Researcher: The target is methylated-DNA--[protein]-cysteine S-methyltransferase from Methanotrichaceae.

Target sequence: MTGEVPADRSRDDLPEDEAAGSTKETDPTEGVFLEPLGLYLLVERRGDRIRGSRFSPERPDKTLPDWWKEVLLRCWLGGEPVPFGLDLSGLTPFQGEVLHATSAIPPGETATYGEIAERLGRPGAARAVGTALRRNPLPLIIPCHRVVGSRGVGGYSPGVDLKRRILEVERGASPR

Starting minibinder: MSAKERLMFELALQLPDMDKGDARIVLRVMRMYFPGRPISELSPEEKIAYRAMKEKEKEIEREEQ

Here is the predicted structure of the unmutated complex.
């Protein structure tokens, strides 16, 4: 005996995302080109703090100065402490703890989701760690790509192929 | 001159005209580089950067009092 749920006959309207309806006021995009990745890192600043970053194949409206890029590279590849002011105000305390622990992983090294959970005194919370890392507002600057699964590289919101490439660059793999 | 010395010197040239947001980043970078060593131990380029750092710190401190 099987029952079918009747189909809901609500109207199917096309998304209005493409419609001209409102004018957005947006700040110009800013970023730097990361030659080893062939991508820009775009950065969203609010005041003197960075609130977001994302990878993009598209050129930003403004290129950040050479000194800014050098500082980023020293953090990413050199393991120097992040000197940028970061705006993490939208995160839960747990998400903040996960990102802080993640920031301690040196370039060229990785930790598993379970290992991060253990470092936080929360064994068994590997899934919650993964969820917090998917919501990292500052990829690359906060190195969530360094947290991997026990069976493989795991997910990455910007794309798993990019995660693998970033890890490869950090290891300094030479051509062989 | 090391790559770090070159960066400190280039930052020093730009620091007086930087907006407060950029200046705060640069000052943090410079503080990581200059761990409180006496000025007499610094190269000429490092002295320029150290003085620029201290002058900008004072400027920002006065503005935030």
């Amino acid at each position: 005996m099987t029952g079918e749920v009747p189909a809901d006959r609500s109207r199917d309207d096309l998304p209005e995302d493409e419609a001209a309806g409102s004018t957005k006021e947006t700040d110009p995009t800013e970023g730097v080109f990361l030659e080893p990745l062939g991508l820009y890192l775009l950065v969203e600043r609010r005041g003197d703090r960075i609130r977001g970053s994302r990878f993009s194949p598209e050129r930003p409206d403004k290129t950040l100065p050479d000194w800014w890029k050098e500082v980023l590279l020293r953090c990413w590849l050199g393991g120097e402490p992040v000197p940028f002011g970061l705006d993490l105000s939208g995160l839960t305390p747990f998400q903040g703890e996960v990102l802080h622990a993640t920031s301690a992983i040196p370039p060229g090294e990785t930790a598993t989701y379970g290992e991060i959970a253990e470092r936080l005194g929360r064994p068994g919370a590997a899934r919650a760690v993964g969820t917090a890392l998917r919501r990292n507002p500052l990829p690359l600057i906060i190195p969530c790509h360094r947290v991997v699964g026990s069976r493989g590289v795991g997910g990455y919101s910007p794309g798993v192929d990019l995660k693998r490439r970033i890890l490869e660059v950090e290891r300094g793999a030479s051509p062989r | 001159m090391s790559a770090k010395e070159r960066l400190m010197f280039e930052l020093a040239l730009q620091l007086p005209d930087m907006d407060k947001g950029d200046a705060r980043i640069v000052l943090r970078v410079m503080r990581m580089y200059f761990p409180g060593r006496p000025i007499s131990e610094l190269s000429p380029e490092e002295k320029i950067a150290y003085r620029a750092m201290k002058e900008k710190e004072k400027e920002i401190e006065r503005e935030e009092q």

Modeller: The structures and binding changes are all computed predictions, not measurements.

Researcher: In the first trial, does L7S+M18F+R24Y weaken or strengthen the binder's grip?

Modeller: It greatly weakens the predicted grip. Originally, binder L7, M18 and R24 rest against target E70, W67 and D48, respectively. The variant has no reliable placement, and no single replacement can be blamed. The starting design remains the baseline.

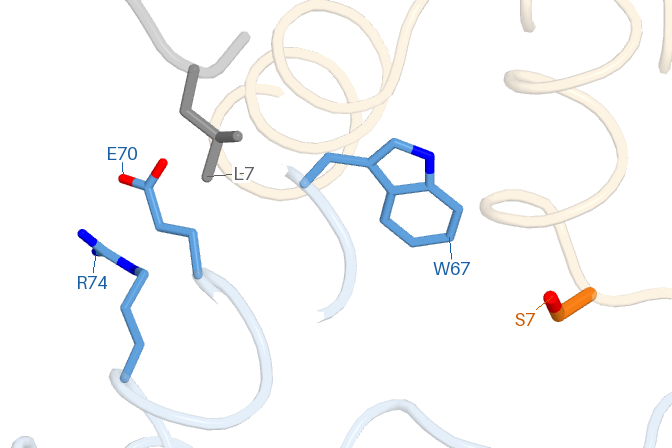
L7S is overlaid on the earlier pose, with the old side chain gray, the new one orange, and target W67, E70 and R74 blue. Here and below, any dashes link polar atoms that lie close in one sampled model; the text goes by what most predictions agree on, which may be fewer bonds.

Researcher: True or false: with L7I+V26L+R28Y, the binder no longer binds as well as the baseline.

Modeller: True, it is predicted to bind far less well. In the baseline, binder L7 meets target E70, binder V26 meets target W67, and binder R28 lies against target P83 and hydrogen-bonds to its backbone. The variant cannot be placed confidently, so its contacts are unknown.

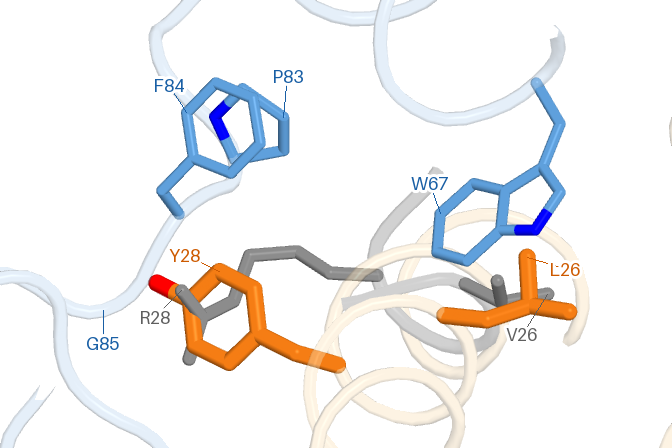
R28Y and V26L are shown with target W67, P83, F84 and G85.

Researcher: What does A3S do to binding?

Modeller: It strengthens predicted binding. In the binder's first helix, A3 only grazes target E70, whereas serine hydrogen-bonds to target R74 through both backbone and side chain. The small hydroxyl probably helps anchor this end of the helix. A3S joins the baseline.

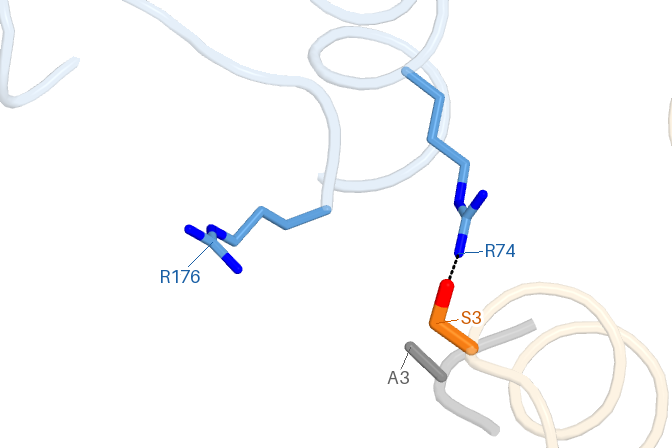
A3S is shown with target R74 and R176.

Researcher: Suppose I25Y is introduced. What happens to binding?

Modeller: Predicted binding decreases sharply. I25, in the binder's second helix, nestles against target W67 and F84. With tyrosine, no dependable arrangement emerges. Its large ring and polar tip may not fit between those aromatic residues.

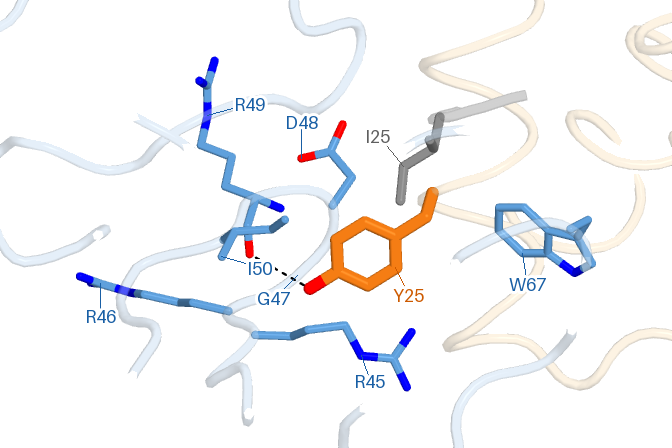
I25Y is shown with target R45, D48, I50 and W67.

Researcher: Would the binder bind better or worse after R28Y alone?

Modeller: Far worse, according to the prediction. Binder R28 leans on target P83, although it sits near the like charge of target R49. Tyrosine removes that charge, yet leaves the binding position uncertain. A rigid ring may suit this target loop less well than a flexible chain.

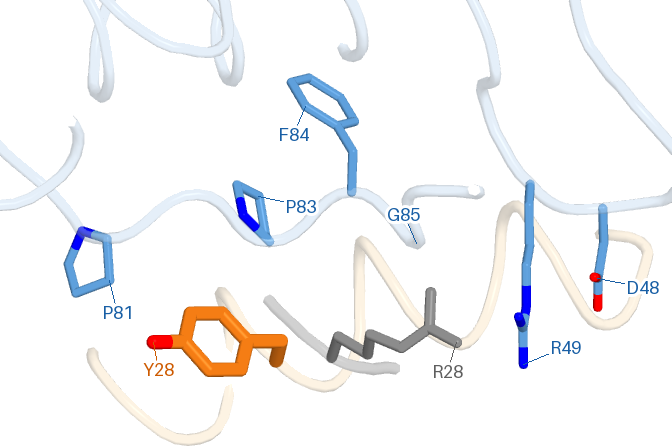
R28Y is shown with target D48, R49, P83 and F84.

Researcher: Does L7F+Q14R+I25K weaken or strengthen the grip?

Modeller: It weakens the modelled grip severely. Beforehand, binder L7 contacts target E70 and R74, binder Q14 skims target W67, and binder I25 meets target W67 and F84. The variant has no trustworthy placement. Burying lysine's charge among aromatic rings could be costly, but this trial does not isolate that replacement.

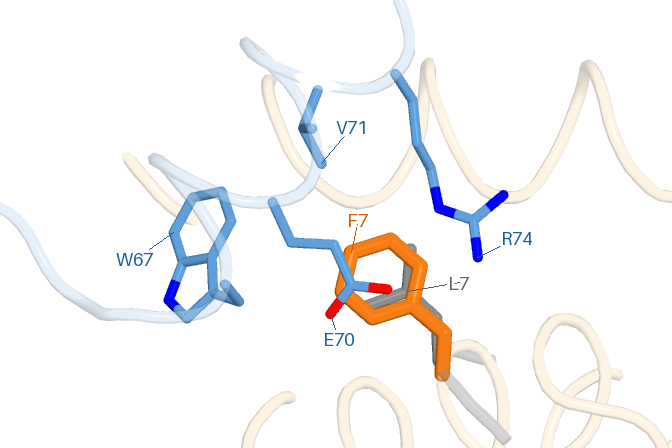
L7F is overlaid on the earlier pose beside target W67, E70, V71 and R74.

Researcher: And K4E, does it loosen or tighten the hold on the target?

Modeller: It loosens the predicted hold. Binder K4 lies against target R74 and E80, forming a salt bridge with the latter. Glutamate instead puts a negative charge near target E80, probably turning attraction into repulsion.

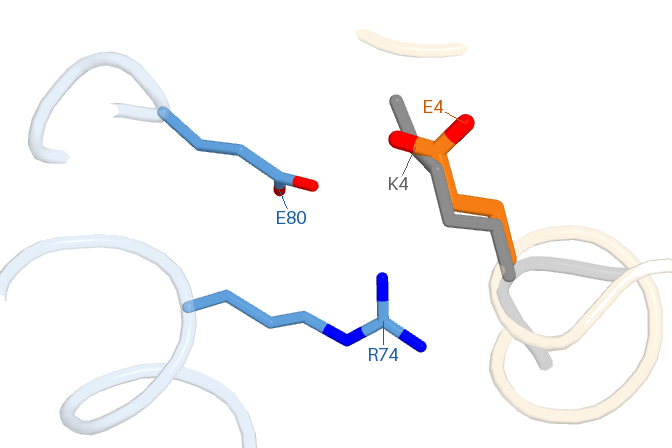
K4E is shown with target R74 and E80.

Researcher: True or false: with L7M, binding falls below the baseline's.

Modeller: True, it is predicted to bind less well. Methionine keeps leucine's contacts with target E70 and R74 and also reaches target V71. The contacts do not explain the loss: touching more of the target is not always an advantage.

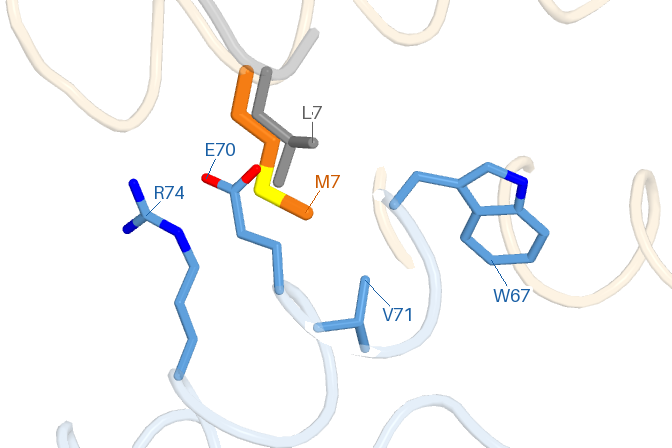
L7M is shown with target W67, E70, V71 and R74.

Researcher: What does R28S do to binding?

Modeller: It weakens computed binding. Serine keeps contact with target P83, gains a hydrogen bond to its backbone and removes the like charge near target R49. Those changes look helpful, so the cause is unclear. Perhaps arginine's long, flexible chain covers this loop better.

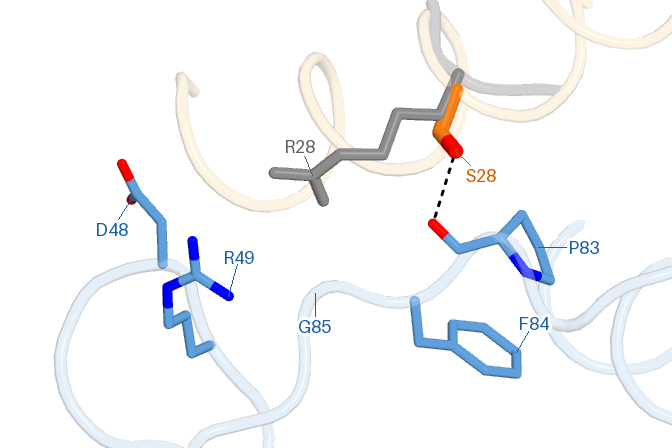
R28S is shown with target D48, R49 and P83.

Researcher: If D22I+V26L+M32F goes in, what happens to binding?

Modeller: Predicted binding drops steeply. In the baseline, binder D22 forms a salt bridge with target R45, binder D22 and V26 touch target W67, and binder M32 meets target P81 and P83. No convincing pose emerges for the variant. Isoleucine cannot form that salt bridge, though the other replacements may also contribute.

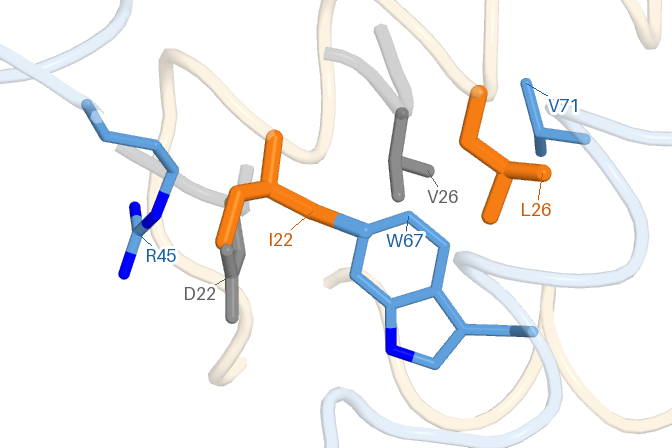
D22I and V26L are shown with target R45, W67 and V71.

Researcher: Would binding be better or worse after E55R?

Modeller: Neither, it is expected to be similar. Position 55, in the binder's third helix, makes no lasting target contact with either side chain, which probably explains why reversing its charge matters little. The baseline keeps E55.

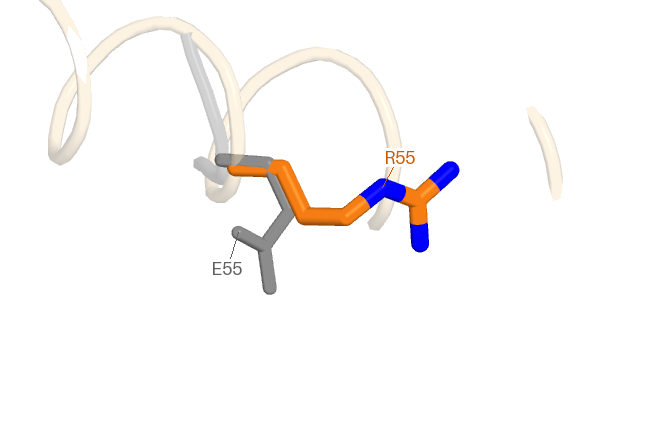
E55R is shown with no target residue close enough to draw.

Researcher: Explain what K4V+Q14I+G21R does to binding.

Modeller: It greatly impairs predicted binding. Binder V4 still touches target R74 but loses the salt bridge to target E80, and binder position 14 still only brushes target W67. Binder G21 grazes target D48, whereas arginine lies along target R45, G47 and D48, gaining a salt bridge to target E30 but approaching the positive charge of target R45. Binder L7 also loses contact with target R74. The lost bridge and new repulsion are plausible causes, neither tested alone here.

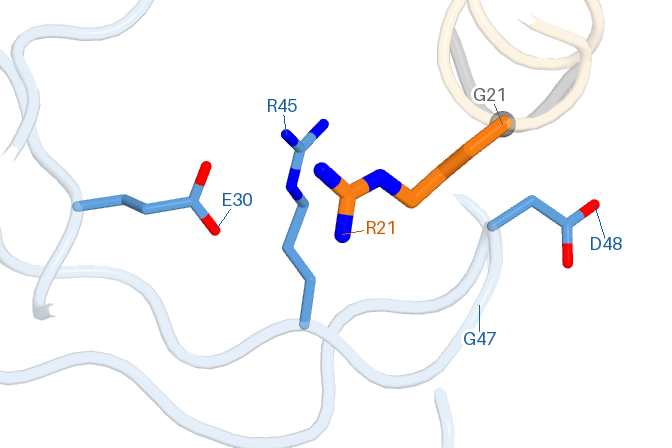
G21R is shown with target E30, R45, G47 and D48.

Researcher: Does S3D+L11W+R24Y weaken or strengthen the grip?

Modeller: It weakens the predicted grip drastically. The baseline has binder S3 hydrogen-bonded to target R74, binder L11 against target W67, and binder R24 in a salt bridge with target D48. The variant's placement is too uncertain to show which change matters most.

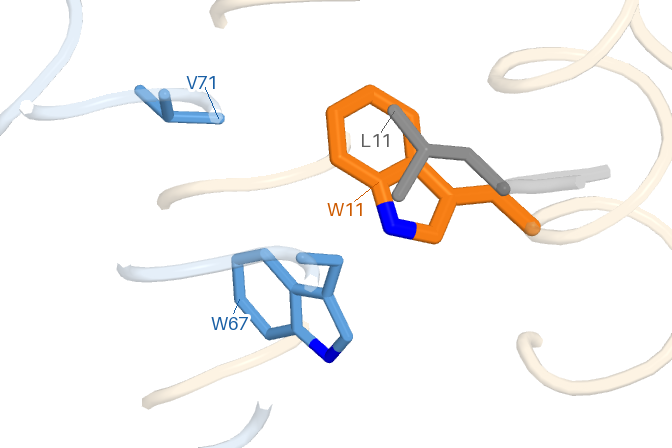
L11W is shown with target W67 and V71.

Researcher: True or false: with I25V, the binder no longer binds as well as the baseline.

Modeller: False; it is predicted to bind better. Valine retains the contacts with target W67 and F84 and adds target D48. Elsewhere, binder R6 gains a salt bridge with target E70 while nearing the like charge of target R74. The smaller hydrophobic side chain may let the helices settle more comfortably. I25V joins A3S in the baseline.

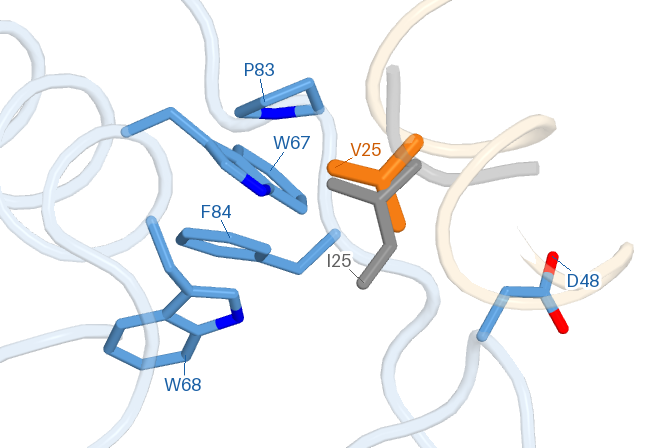
I25V is shown with target D48, W67, P83 and F84.

Researcher: What does V26A do to binding?

Modeller: It weakens modelled binding. Alanine still touches target W67, but probably covers less of the ring than valine does. Binder R28 also loses the hydrogen bond it makes to target P83's backbone in this baseline, and approaches the positive target R49. A new hydrogen bond and contact between binder Y33 and target E80 apparently do not compensate.

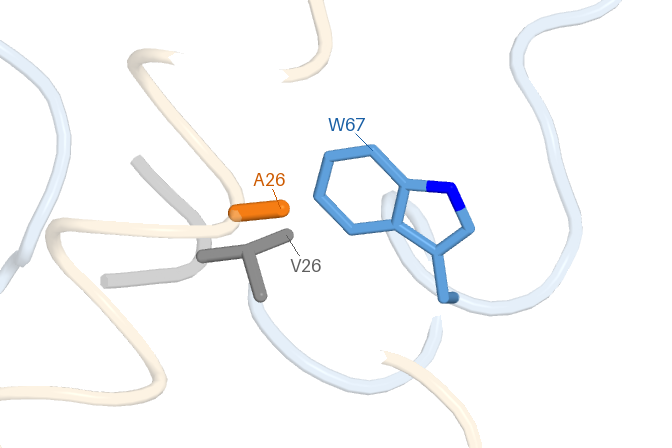
V26A is shown with target W67.

Researcher: Suppose Q14E+V25I+V26A is introduced. What happens to binding?

Modeller: Predicted binding decreases. The replaced residues keep their partners: all reach target W67, binder position 14 only faintly, and binder position 25 still meets target D48 and F84. However, binder K4 loses its salt bridge with target E80. The result agrees with the single trials favoring valine at binder positions 25 and 26, while Q14E's share is unknown.

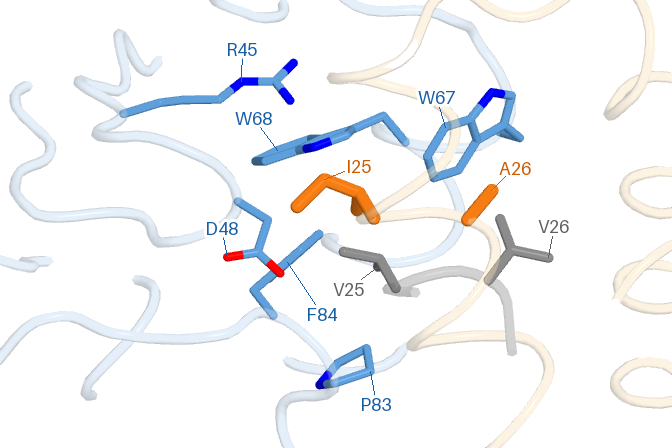
V25I and V26A are shown with target D48, W67, P83 and F84.

Researcher: Would the binder bind better or worse after L7F+A12G+M32F?

Modeller: Better, the prediction says. Binder F7 keeps leucine's contacts with target E70 and R74 and adds target W67 and V71. Binder F32, like methionine, rests on target P81 and P83, and binder position 12 has no steady contact either way. Binder R6 loses both its bridge to target E70 and its closeness to target R74.

Aromatic rings often suit tryptophan and proline surfaces, but no replacement earns the credit alone. L7F and M32F each appear in an earlier, much poorer combination, so their companions seem to matter. All three replacements enter the baseline.

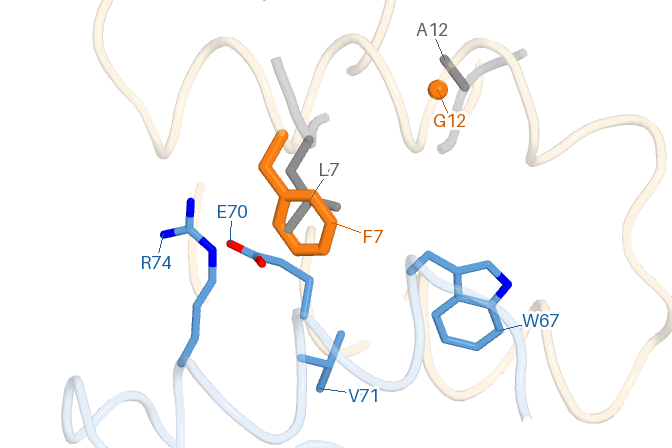
L7F and A12G are shown with target W67, E70, V71 and R74.

Researcher: Which design is best overall?

Modeller: The one carrying A3S+L7F+A12G+I25V+M32F. It has a confidently modelled interface and is predicted to bind far better than the start.

Final sequence: MSSKERFMFELGLQLPDMDKGDARVVLRVMRFYFPGRPISELSPEEKIAYRAMKEKEKEIEREEQ

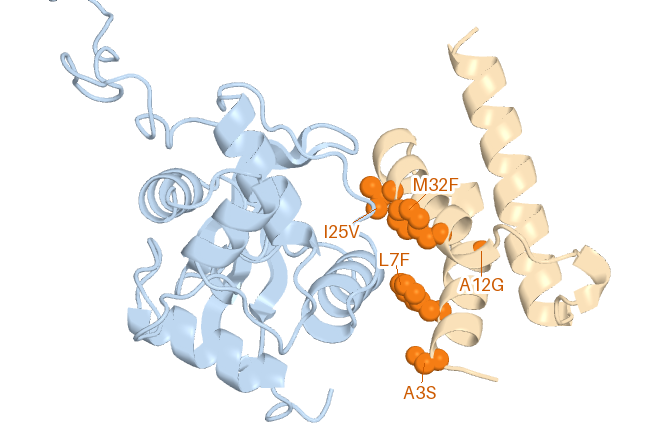
The final complex shows the target in pale blue and the binder in pale orange, with side chains that differ from the start as orange spheres.

Researcher: What does this target want from a binder?

Modeller: The predictions favor well-fitted hydrophobic cover over target W67, V71, P81, P83 and F84. Binder F7, L11, M18, V25 and V26 gather around target W67, while binder V29 and F32 extend the cover to the target's proline loop. Size matters: valine does better than isoleucine or tyrosine at binder position 25, and better than alanine at 26.

Around that patch, they favor serine at binder position 3 to hydrogen-bond with target R74, lysine at 4 to pair with target E80, and arginine at 28, which in the final design reaches target D48 and the backbone of target P83. Binder D22 keeps its bridge to target R45 and binder R24 its contact with target D48, though neither is tested alone.

On the binder, the predictions argue against a negative charge at position 4, methionine at 7, bulk at 25, trimming 26, and tyrosine or serine at 28.